The target is COMPASS component SHG1 from Saccharomyces cerevisiae.

Target sequence: MAYNQEDSKRLSDKYKKEGHFDKLKREILSNPWNNTEENSESFEQALRKRVASTVKEMVNEDEELIFKNRGLTSALIESQLVKDNYLKLGSKMEGDNGDGEKKFDLDVYVRSKLQDPKLLEMIKGQLQETLNSYEEEANGST

Starting minibinder, 63 residues: MTYEEFIEKFKKEDSPEGKLVLLAEYLLLQDIEKFLKSRIRRFFSDDNEDFKELKKKLKKKNN

Backbone model:
Amino acid sequence: MAYNQEDSKRLSDKYKKEGHFDKLKREILSNPWNNTEENSESFEQALRKRVASTVKEMVNEDEELIFKNRGLTSALIESQLVKDNYLKLGSKMEGDNGDGEKKFDLDVYVRSKLQDPKLLEMIKGQLQETLNSYEEEANGST
Amino acid sequence: MTYEEFIEKFKKEDSPEGKLVLLAEYLLLQDIEKFLKSRIRRFFSDDNEDFKELKKKLKKKNN
């Protein structure tokens, strides 16, 4: 079956419906942010803290954001963060000399986790099952 | 990763396995982005300590 835009949508819906995506998401979000330390916080916990810190900094730089409607304020902040692919969620500060915390890059982080051979094998198996199930239901197509 | 970036990468990936990994990556990024947006909105809830502190600071400045 050719993988076009409509197939990617149908396949994603099927993958989610079969519970595979929830398993993958649980693995990624519960993984420690820093695997080199015992008791390191999970990726989900790190995201919560980084969002709060970043929003606080953005409001401190532009205090008029608080006077706007909450929906408008959050939409403006979302737009700003999406604009540079959430790089501001990093803890990088002007004048930071060290390799303290790595610059946060959501795409890089997710991609690095998906390069884990164990996760890759899980994903391949899950999607193959989804493809098999999809083709069995679409037996009228040829 | 934007939808257009995903589609371009999806077309260029030759291996079926690589295409499937790209799909999983895209789905994860979309869901994590939804989570991030939810956390941004919750920052402005009245029970958030950081938001309370910022409101106090701005209230003093304006008064």
């Amino acid at each position: 079956m050719a993988y076009n835009q409509e197939d990617s949508k149908r396949l994603s819906d099927k993958y989610k419906k079969e519970g595979h995506f929830d398993k993958l998401k649980r693995e990624i979000l519960s993984n420690p942010w820093n695997n080199t330390e015992e008791n390191s916080e999970s990726f989900e916990q790190a995201l919560r803290k980084r969002v709060a810190s970043t929003v606080k900094e953005m409001v401190n730089e532009d205090e008029e954001l608080i006077f706007k409607n909450r929906g408008l304020t959050s939409a403006l902040i979302e737009s700003q963060l999406v604009k540079d692919n959430y790089l501001k969620l990093g803890s990088k500060m002007e004048g930071d000399n060290g390799d303290g915390e790595k610059k946060f890059d959501l795409d890089v982080y997710v991609r690095s986790k998906l390069q884990d051979p164990k996760l890759l094998e899980m994903i391949k198996g899950q999607l193959q099952e989804t493809l098999n199930s999809y083709e069995e239901e679409a037996n009228g197509s040829t | 990763m934007t939808y257009e970036e995903f589609i371009e990468k999806f077309k260029k990936e030759d291996s079926p396995e690589g295409k499937l990994v790209l799909l999983a990556e895209y789905l994860l990024l979309q869901d994590i982005e939804k989570f991030l947006k939810s956390r941004i909105r919750r920052f402005f809830s009245d029970d958030n300590e950081d938001f309370k502190e910022l409101k106090k600071k701005l209230k003093k400045k304006n008064n």

All structures and binding outcomes described here are computed predictions, and none has been measured.

## Candidate 1: F10Y

Phe10, in the binder's first helix, rests against target Tyr3. Giving it a hydroxyl group with F10Y is predicted to be neutral, and the starting design stays. The tyrosine contacts target Ser8 instead, which suggests an even exchange of one contact for another.

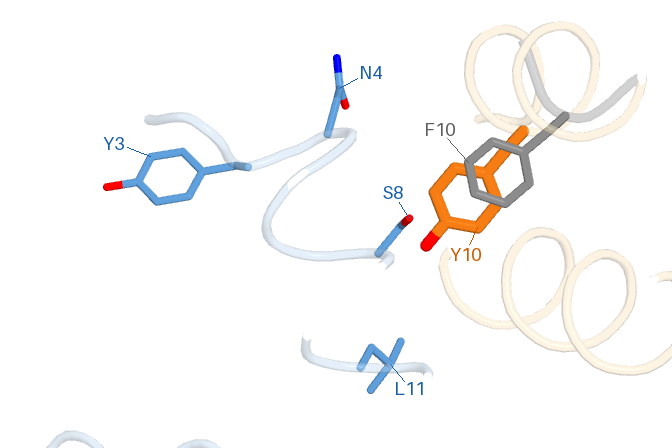
F10Y near target Tyr3 and Ser8, with the old side chain in gray, the new one in orange and target residues in blue. In every panel, a dashed line is a polar contact in that particular model; the text goes by what most predictions agree on, which may be fewer bonds.

## Candidate 2: A24L/L28I

In helix 2, binder Ala24 only grazes target Leu24, Leu114 and Ile123, while binder Leu28 lies among target Phe21, Leu24, Lys25, Ile28, Val110 and Leu114. A24L/L28I outperforms the start in silico and becomes the best design so far.

The new leucine reaches target Tyr15 and Leu24, and the isoleucine retains target Phe21, Leu24, Val110 and Leu114. Filling the hydrophobic space around a small alanine is a plausible benefit, although neither replacement is tested alone.

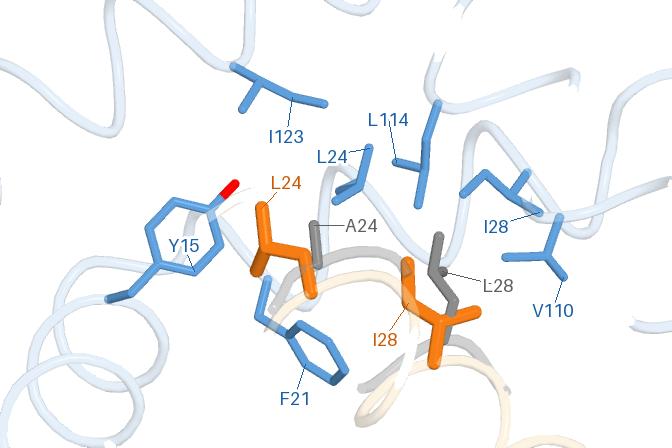
A24L and L28I among target Tyr15, Phe21, Leu24, Val110 and Leu114.

## Candidate 3: I40H

Further along helix 2, binder Ile40 touches target Val55, Ser74, Ile77 and Glu78. I40H is predicted to be deleterious and is dropped. The histidine cannot be placed reliably, so its contacts are unknown. A flat, polar ring may be a poor match for a site that accommodates a branched aliphatic group.

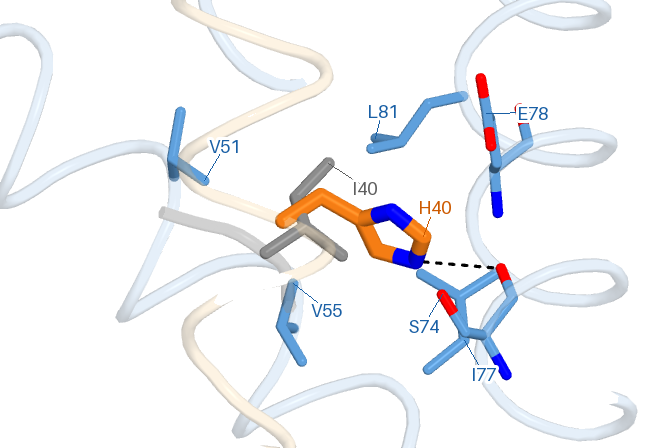
I40H with target Val55, Ser74, Ile77 and Glu78.

## Candidate 4: K11E/L20A

K11E reverses a charge in helix 1 that has no consistent target partner, and L20A shortens a helix 2 leucine touching target Leu127. Predicted affinity is essentially unchanged, and neither is kept. Binder Glu11 also finds no partner, while Ala20 still reaches target Leu127, so a large side chain seems unnecessary there.

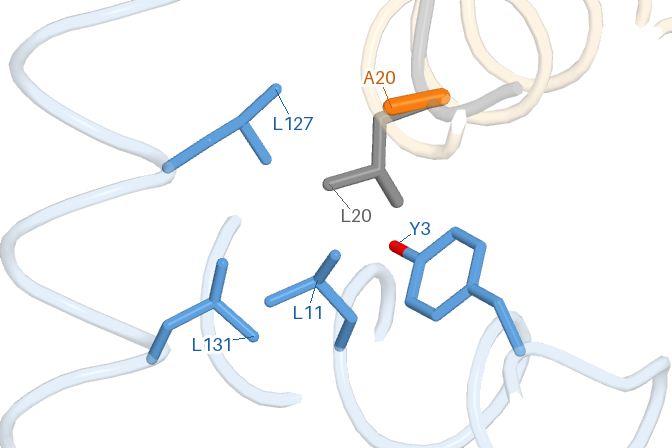
L20A beside target Leu11, Leu127 and Leu131.

## Candidate 5: L29H/I40V/D46P

In helix 2, binder Leu29 contacts target Leu106, Asp107 and Val110, and binder Ile40 occupies the site around target Val55 and Ile77. Asp46, in the binder's next loop, forms a salt bridge with target Arg70. L29H/I40V/D46P underperforms in silico and is set aside.

The histidine gains a hydrogen bond to target Asp107 but loses Val110, the valine falls short of target Val55, and the proline cannot form the salt bridge. Any of these losses could contribute.

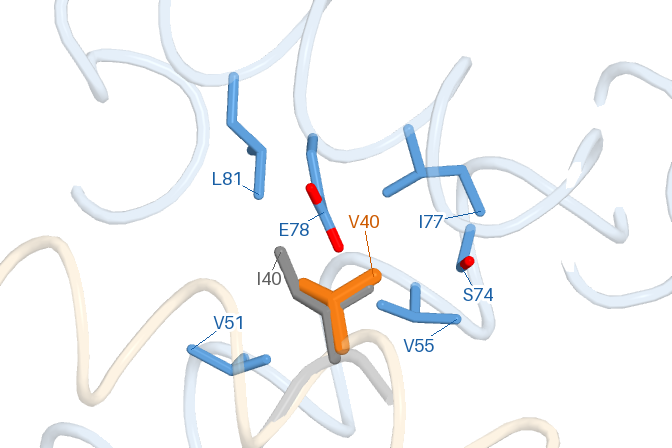
I40V among target Val55, Ser74, Ile77 and Glu78.

## Candidate 6: L29F

L29F puts an aromatic ring where binder Leu29 meets target Leu106, Asp107 and Val110. It is predicted to diminish binding, so leucine stays. The phenylalanine lies against target Tyr86 and Leu106, and neither it nor binder Ile28 now touches target Val110. Hydrophobicity alone appears insufficient here, as the shape probably has to fit too.

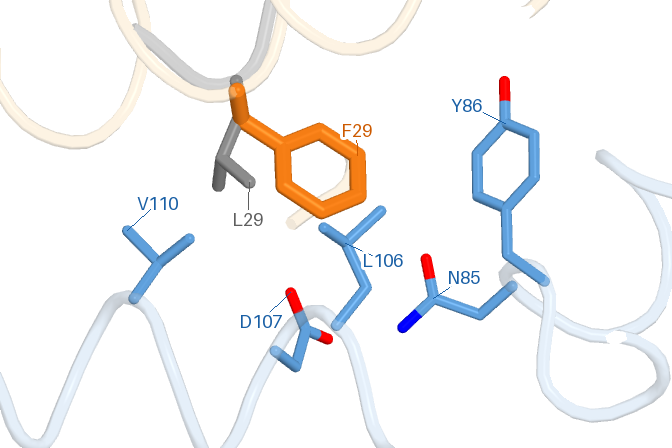
L29F with target Tyr86, Leu106, Asp107 and Val110.

## Candidate 7: F10M/D31W

Binder Phe10 has no persistent contact in the best design so far. Asp31, in helix 2, touches target Phe21 and forms a salt bridge with target Lys25. F10M/D31W is predicted to be neutral and is not adopted. The methionine remains unengaged, while the tryptophan lies along target Lys25 and Leu29, where nonpolar contact may compensate for the lost charge pair.

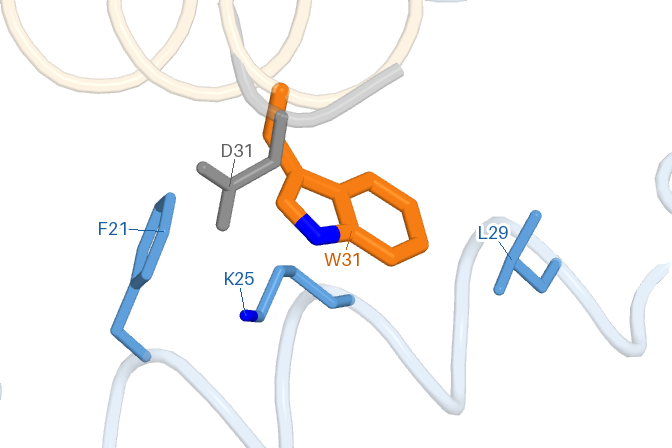
D31W beside target Phe21, Lys25 and Leu29.

## Candidate 8: E25F/I32V

On helix 2, binder Glu25 forms a salt bridge with target Arg111 and touches Leu114, while binder Ile32 meets target Leu29 and Leu106. With E25F/I32V, predicted affinity decreases, and the pair is discarded.

The phenylalanine spreads over target Asp107, Val110, Arg111 and Leu114, and the valine retains only target Leu106. The ring's wider contact may fail to repay the lost salt bridge, though this candidate cannot separate the two effects.

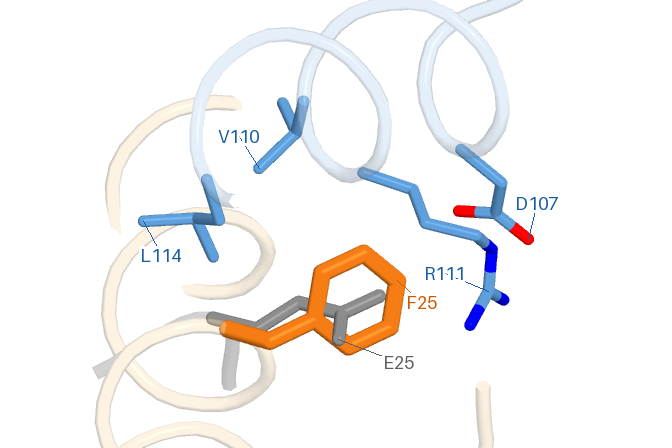
E25F with target Asp107, Val110, Arg111 and Leu114.

## Candidate 9: I40S

I40S places a small polar residue where binder Ile40 contacts target Val55, Ser74, Ile77 and Glu78. The candidate underperforms in silico, and isoleucine remains. Serine hardly reaches the surrounding side chains. Together with the histidine and valine candidates, this suggests that the site needs both aliphatic character and enough bulk.

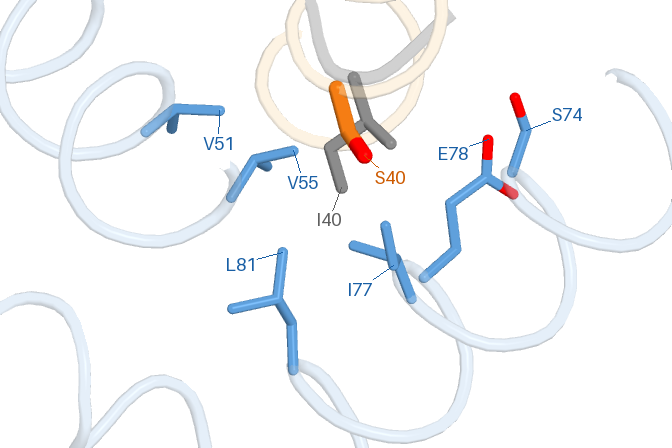
I40S among target Val51, Val55, Ile77, Glu78 and Leu81.

## Candidate 10: I7M/I32V

I7M alters a helix 1 residue with no regular target contact, and I32V again trims the isoleucine touching target Leu29 and Leu106. Predicted affinity holds level, and neither is carried forward. The methionine just brushes target Gln5, and the valine keeps target Leu106. Since valine is tolerated here, E25F becomes the likelier cause of the decline in candidate 8.

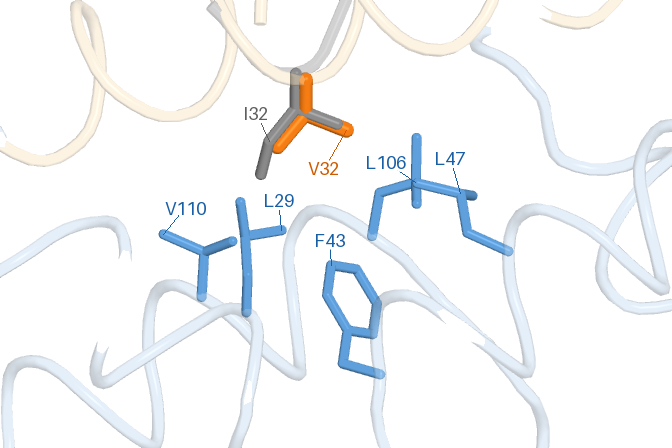
I32V near target Leu29, Phe43 and Leu106.

## Candidate 11: E17H/L29E/N62M

In helix 2, binder Glu17 pairs with target Lys124, and binder Leu29 covers target Leu106, Asp107 and Val110. Binder Asn62, in helix 3, skims target Phe67. E17H/L29E/N62M is predicted to be deleterious and is rejected.

The histidine exchanges the salt bridge for contact with target Leu127, and the methionine settles against target Phe67. The new glutamate loses target Leu106 and brings a negative charge close to Asp107. That repulsion is a plausible cost, as is the missing salt bridge.

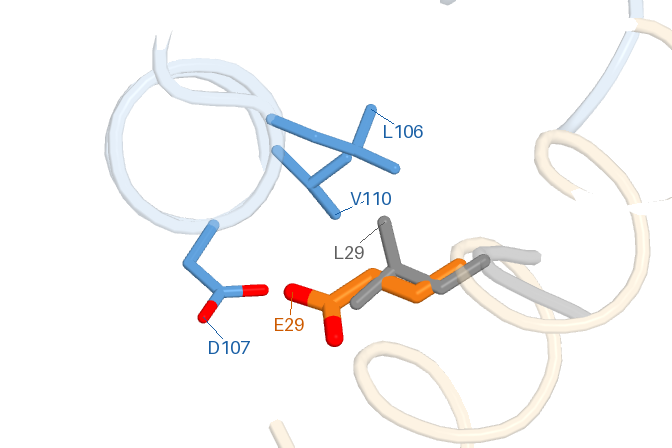
L29E beside target Leu106, Asp107 and Val110.

## Candidate 12: Y3T

Binder Tyr3, early in helix 1, makes no lasting target contact in the best design so far. Y3T performs about equally in silico and is not retained. Threonine makes no lasting contact either, so this position probably contributes little to the interface.

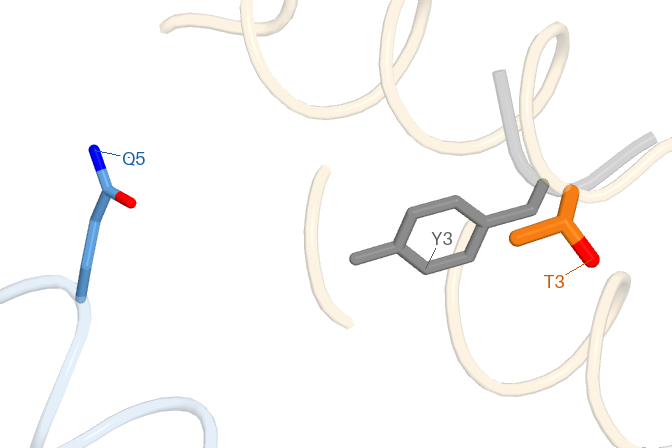
Y3T with target Gln5.

## Candidate 13: D46P

D46P now appears alone, replacing the binder's loop aspartate that pairs with target Arg70. Predicted affinity decreases slightly, and aspartate stays. Proline still touches the arginine but offers no charge and restricts the backbone, either of which could explain a small penalty. The clearer decline in candidate 5 therefore probably involves its other replacements too.

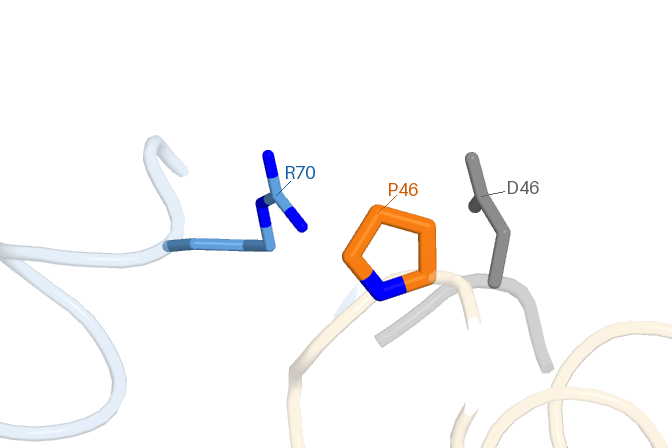
D46P beside target Arg70.

## Candidate 14: L58Y

In helix 3, binder Leu58 lies against target Glu63 and Ile66. L58Y is predicted to boost binding and joins the best design so far.

Tyrosine preserves both contacts and adds a hydrogen bond to target Asn60. Nearby, binder Lys57 also bonds to that asparagine, and binder Lys55 reaches target Ile66. Tyrosine may seat this helix better than leucine does, although the comparison does not show how much the hydrogen bonds themselves matter.

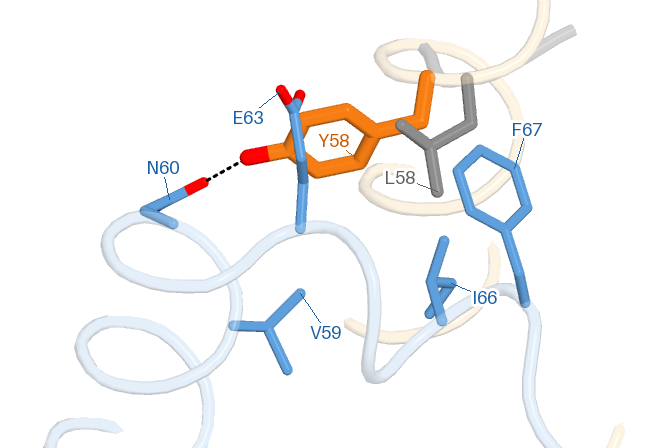
L58Y with target Asn60, Glu63, Ile66 and Phe67.

## Candidate 15: F10Y/L36I/R39E

Binder Phe10 now touches target Gln5 and Ser8. In helix 2, binder Leu36 contacts target Leu47, Val51, Tyr86 and Leu89, while binder Arg39 touches target Val51 and sits near the positive charge of target Arg48. F10Y/L36I/R39E is predicted to be beneficial, and all three are carried forward.

The tyrosine only grazes target Ser8, and the isoleucine keeps all but target Leu89. The glutamate forms a salt bridge with target Arg48, though binder Arg42 now lies near that charge. Turning repulsion into attraction may help, but the gain can be assigned only to the combination.

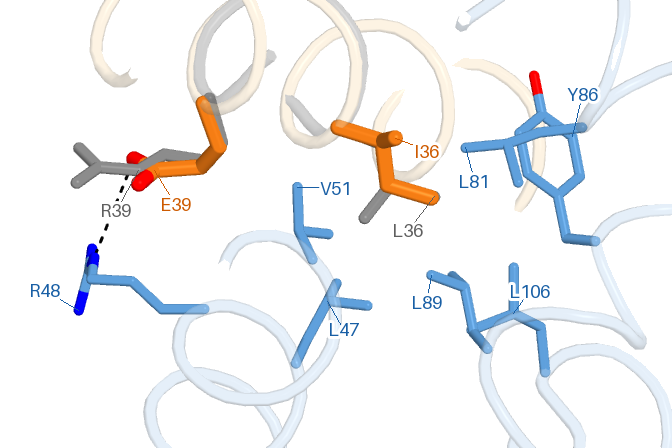
L36I and R39E among target Leu47, Arg48, Val51 and Tyr86.

## Candidate 16: I28L/E39R/F51Y

I28L and E39R restore starting residues where binder Ile28 touches target Phe21, Leu24 and Val110 and binder Glu39 pairs with target Arg48. F51Y modifies a helix 3 ring lying against target Ile66 and Arg70. The set is predicted to be neutral, leaving the best design so far in place.

The leucine adds target Lys25, Ile28 and Leu114, the tyrosine keeps the ring's partners, and the arginine again faces a like charge. Either the other changes offset the lost salt bridge, or that bridge matters less than candidate 15 suggests.

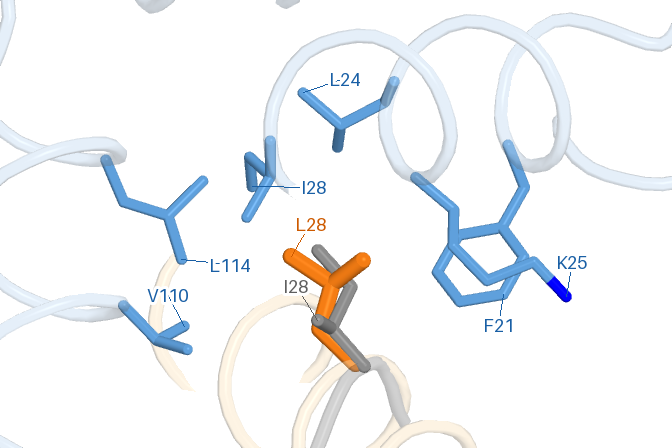
I28L among target Phe21, Leu24, Lys25, Ile28, Val110 and Leu114.

## Candidate 17: E33Y/K37L/D46P

Binder Glu33 and Lys37, in helix 2, touch target Tyr86 and Glu78 respectively, and binder Asp46 pairs with target Arg70. E33Y/K37L/D46P roughly matches the best design so far in silico and is not taken up.

The tyrosine contacts target Tyr86 and Leu106, the leucine stays against target Glu78, and the proline gives up the salt bridge. Added nonpolar contact may balance the small cost seen for D46P alone.

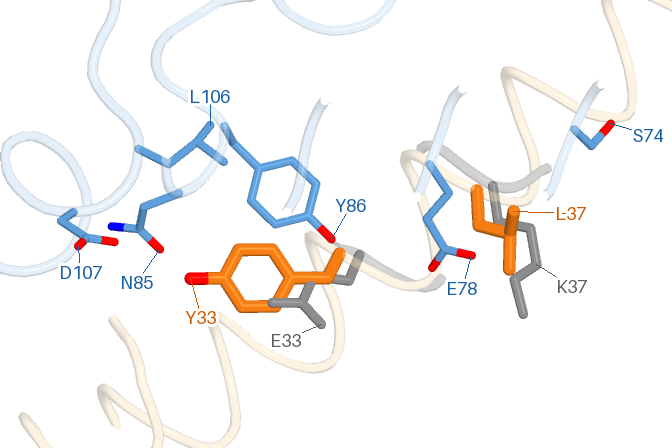
E33Y and K37L near target Glu78, Tyr86 and Leu106.

## Candidate 18: V21I/I28L/Y58L

Binder Val21, in helix 2, has only glancing contact with target Leu114, Leu120 and Ile123. Binder Ile28 meets target Phe21, Leu24 and Val110, while binder Tyr58 hydrogen-bonds to target Asn60 and touches Glu63 and Phe67. V21I/I28L/Y58L is predicted to diminish binding and is dropped.

Binder Ile21 remains marginal, and Leu28 trades target Leu24 for Lys25, Ile28 and Leu114. Binder Leu58 contacts target Glu63, Ile66 and Phe67 without the hydrogen bond. Y58L is the likeliest cause, since it reverses the replacement isolated in candidate 14.

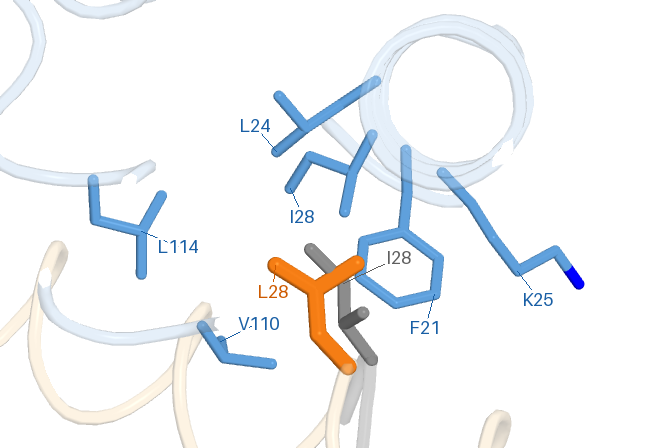
I28L with target Phe21, Lys25, Ile28, Val110 and Leu114.

## Candidate 19: D50N/K57E/Y58I

In helix 3, binder Asp50 forms a salt bridge with target Lys56. Binder Lys57 and Tyr58 both hydrogen-bond to target Asn60, and the tyrosine also touches target Glu63 and Phe67. D50N/K57E/Y58I leaves predicted affinity about the same and is not kept.

Binder Asn50 and Glu57 have no stable partners, while Ile58 rests against target Glu63, Ile66 and Phe67. The contacts do not explain why these polar losses are tolerated, and the result cautions against treating the bonds to Asn60 as essential.

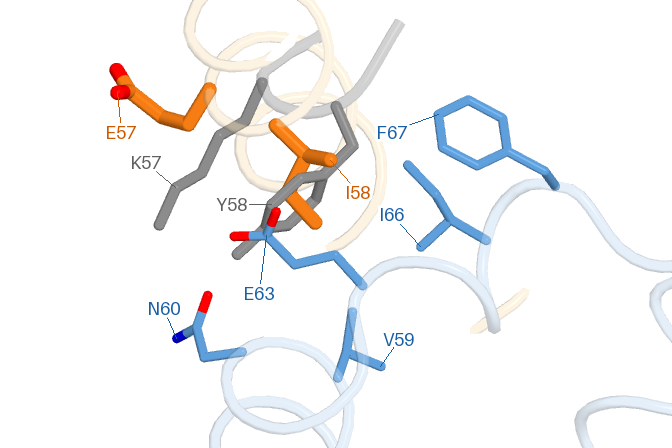
Y58I and K57E near target Asn60, Glu63, Ile66 and Phe67.

## The final design

The overall best is candidate 15, which carries F10Y/A24L/L28I/L36I/R39E/L58Y. It outperforms the starting design in silico by a large margin, and its interface is predicted with moderate confidence.

Final sequence: MTYEEFIEKYKKEDSPEGKLVLLLEYLILQDIEKFIKSEIRRFFSDDNEDFKELKKKYKKKNN

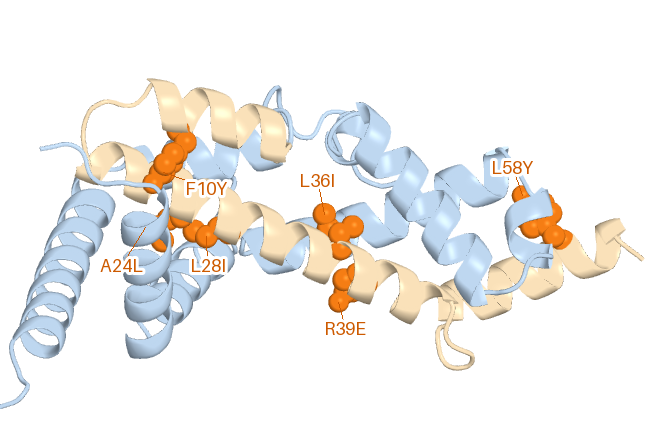
The final complex, with the target in pale blue, the binder in pale orange and side chains that differ from the start as orange spheres.

## What this target wants from a binder

The predictions favor a long helix 2 with well-fitted aliphatic side chains. Binder Leu29, against target Leu106 and Val110, and binder Ile40, against target Ser74, Ile77 and Glu78, appear the most sensitive. Binder Leu24, with isoleucine or leucine at 28, suits the hydrophobic patch around target Tyr15, Phe21 and Leu24, and binder Ile36 meets target Leu47, Val51 and Tyr86. Binder Phe35, Phe43 and Phe44 also line the modelled interface but are never varied.

In helix 3, the predictions favor tyrosine over leucine at binder position 58, although isoleucine is tolerated in one combination. Acidic residues complement the target's basic ones, with the best support for binder Glu25 opposite target Arg111 and a slight preference for binder Asp46 opposite target Arg70. Binder Glu39 suits target Arg48, but its separate value is uncertain. Binder positions 3, 7, 11, 20, 31 and 32 appear more forgiving.

For predicted binding, the replacements to avoid are aromatic or acidic residues at binder position 29, small or polar residues at 40, and probably a hydrophobic ring in place of Glu25.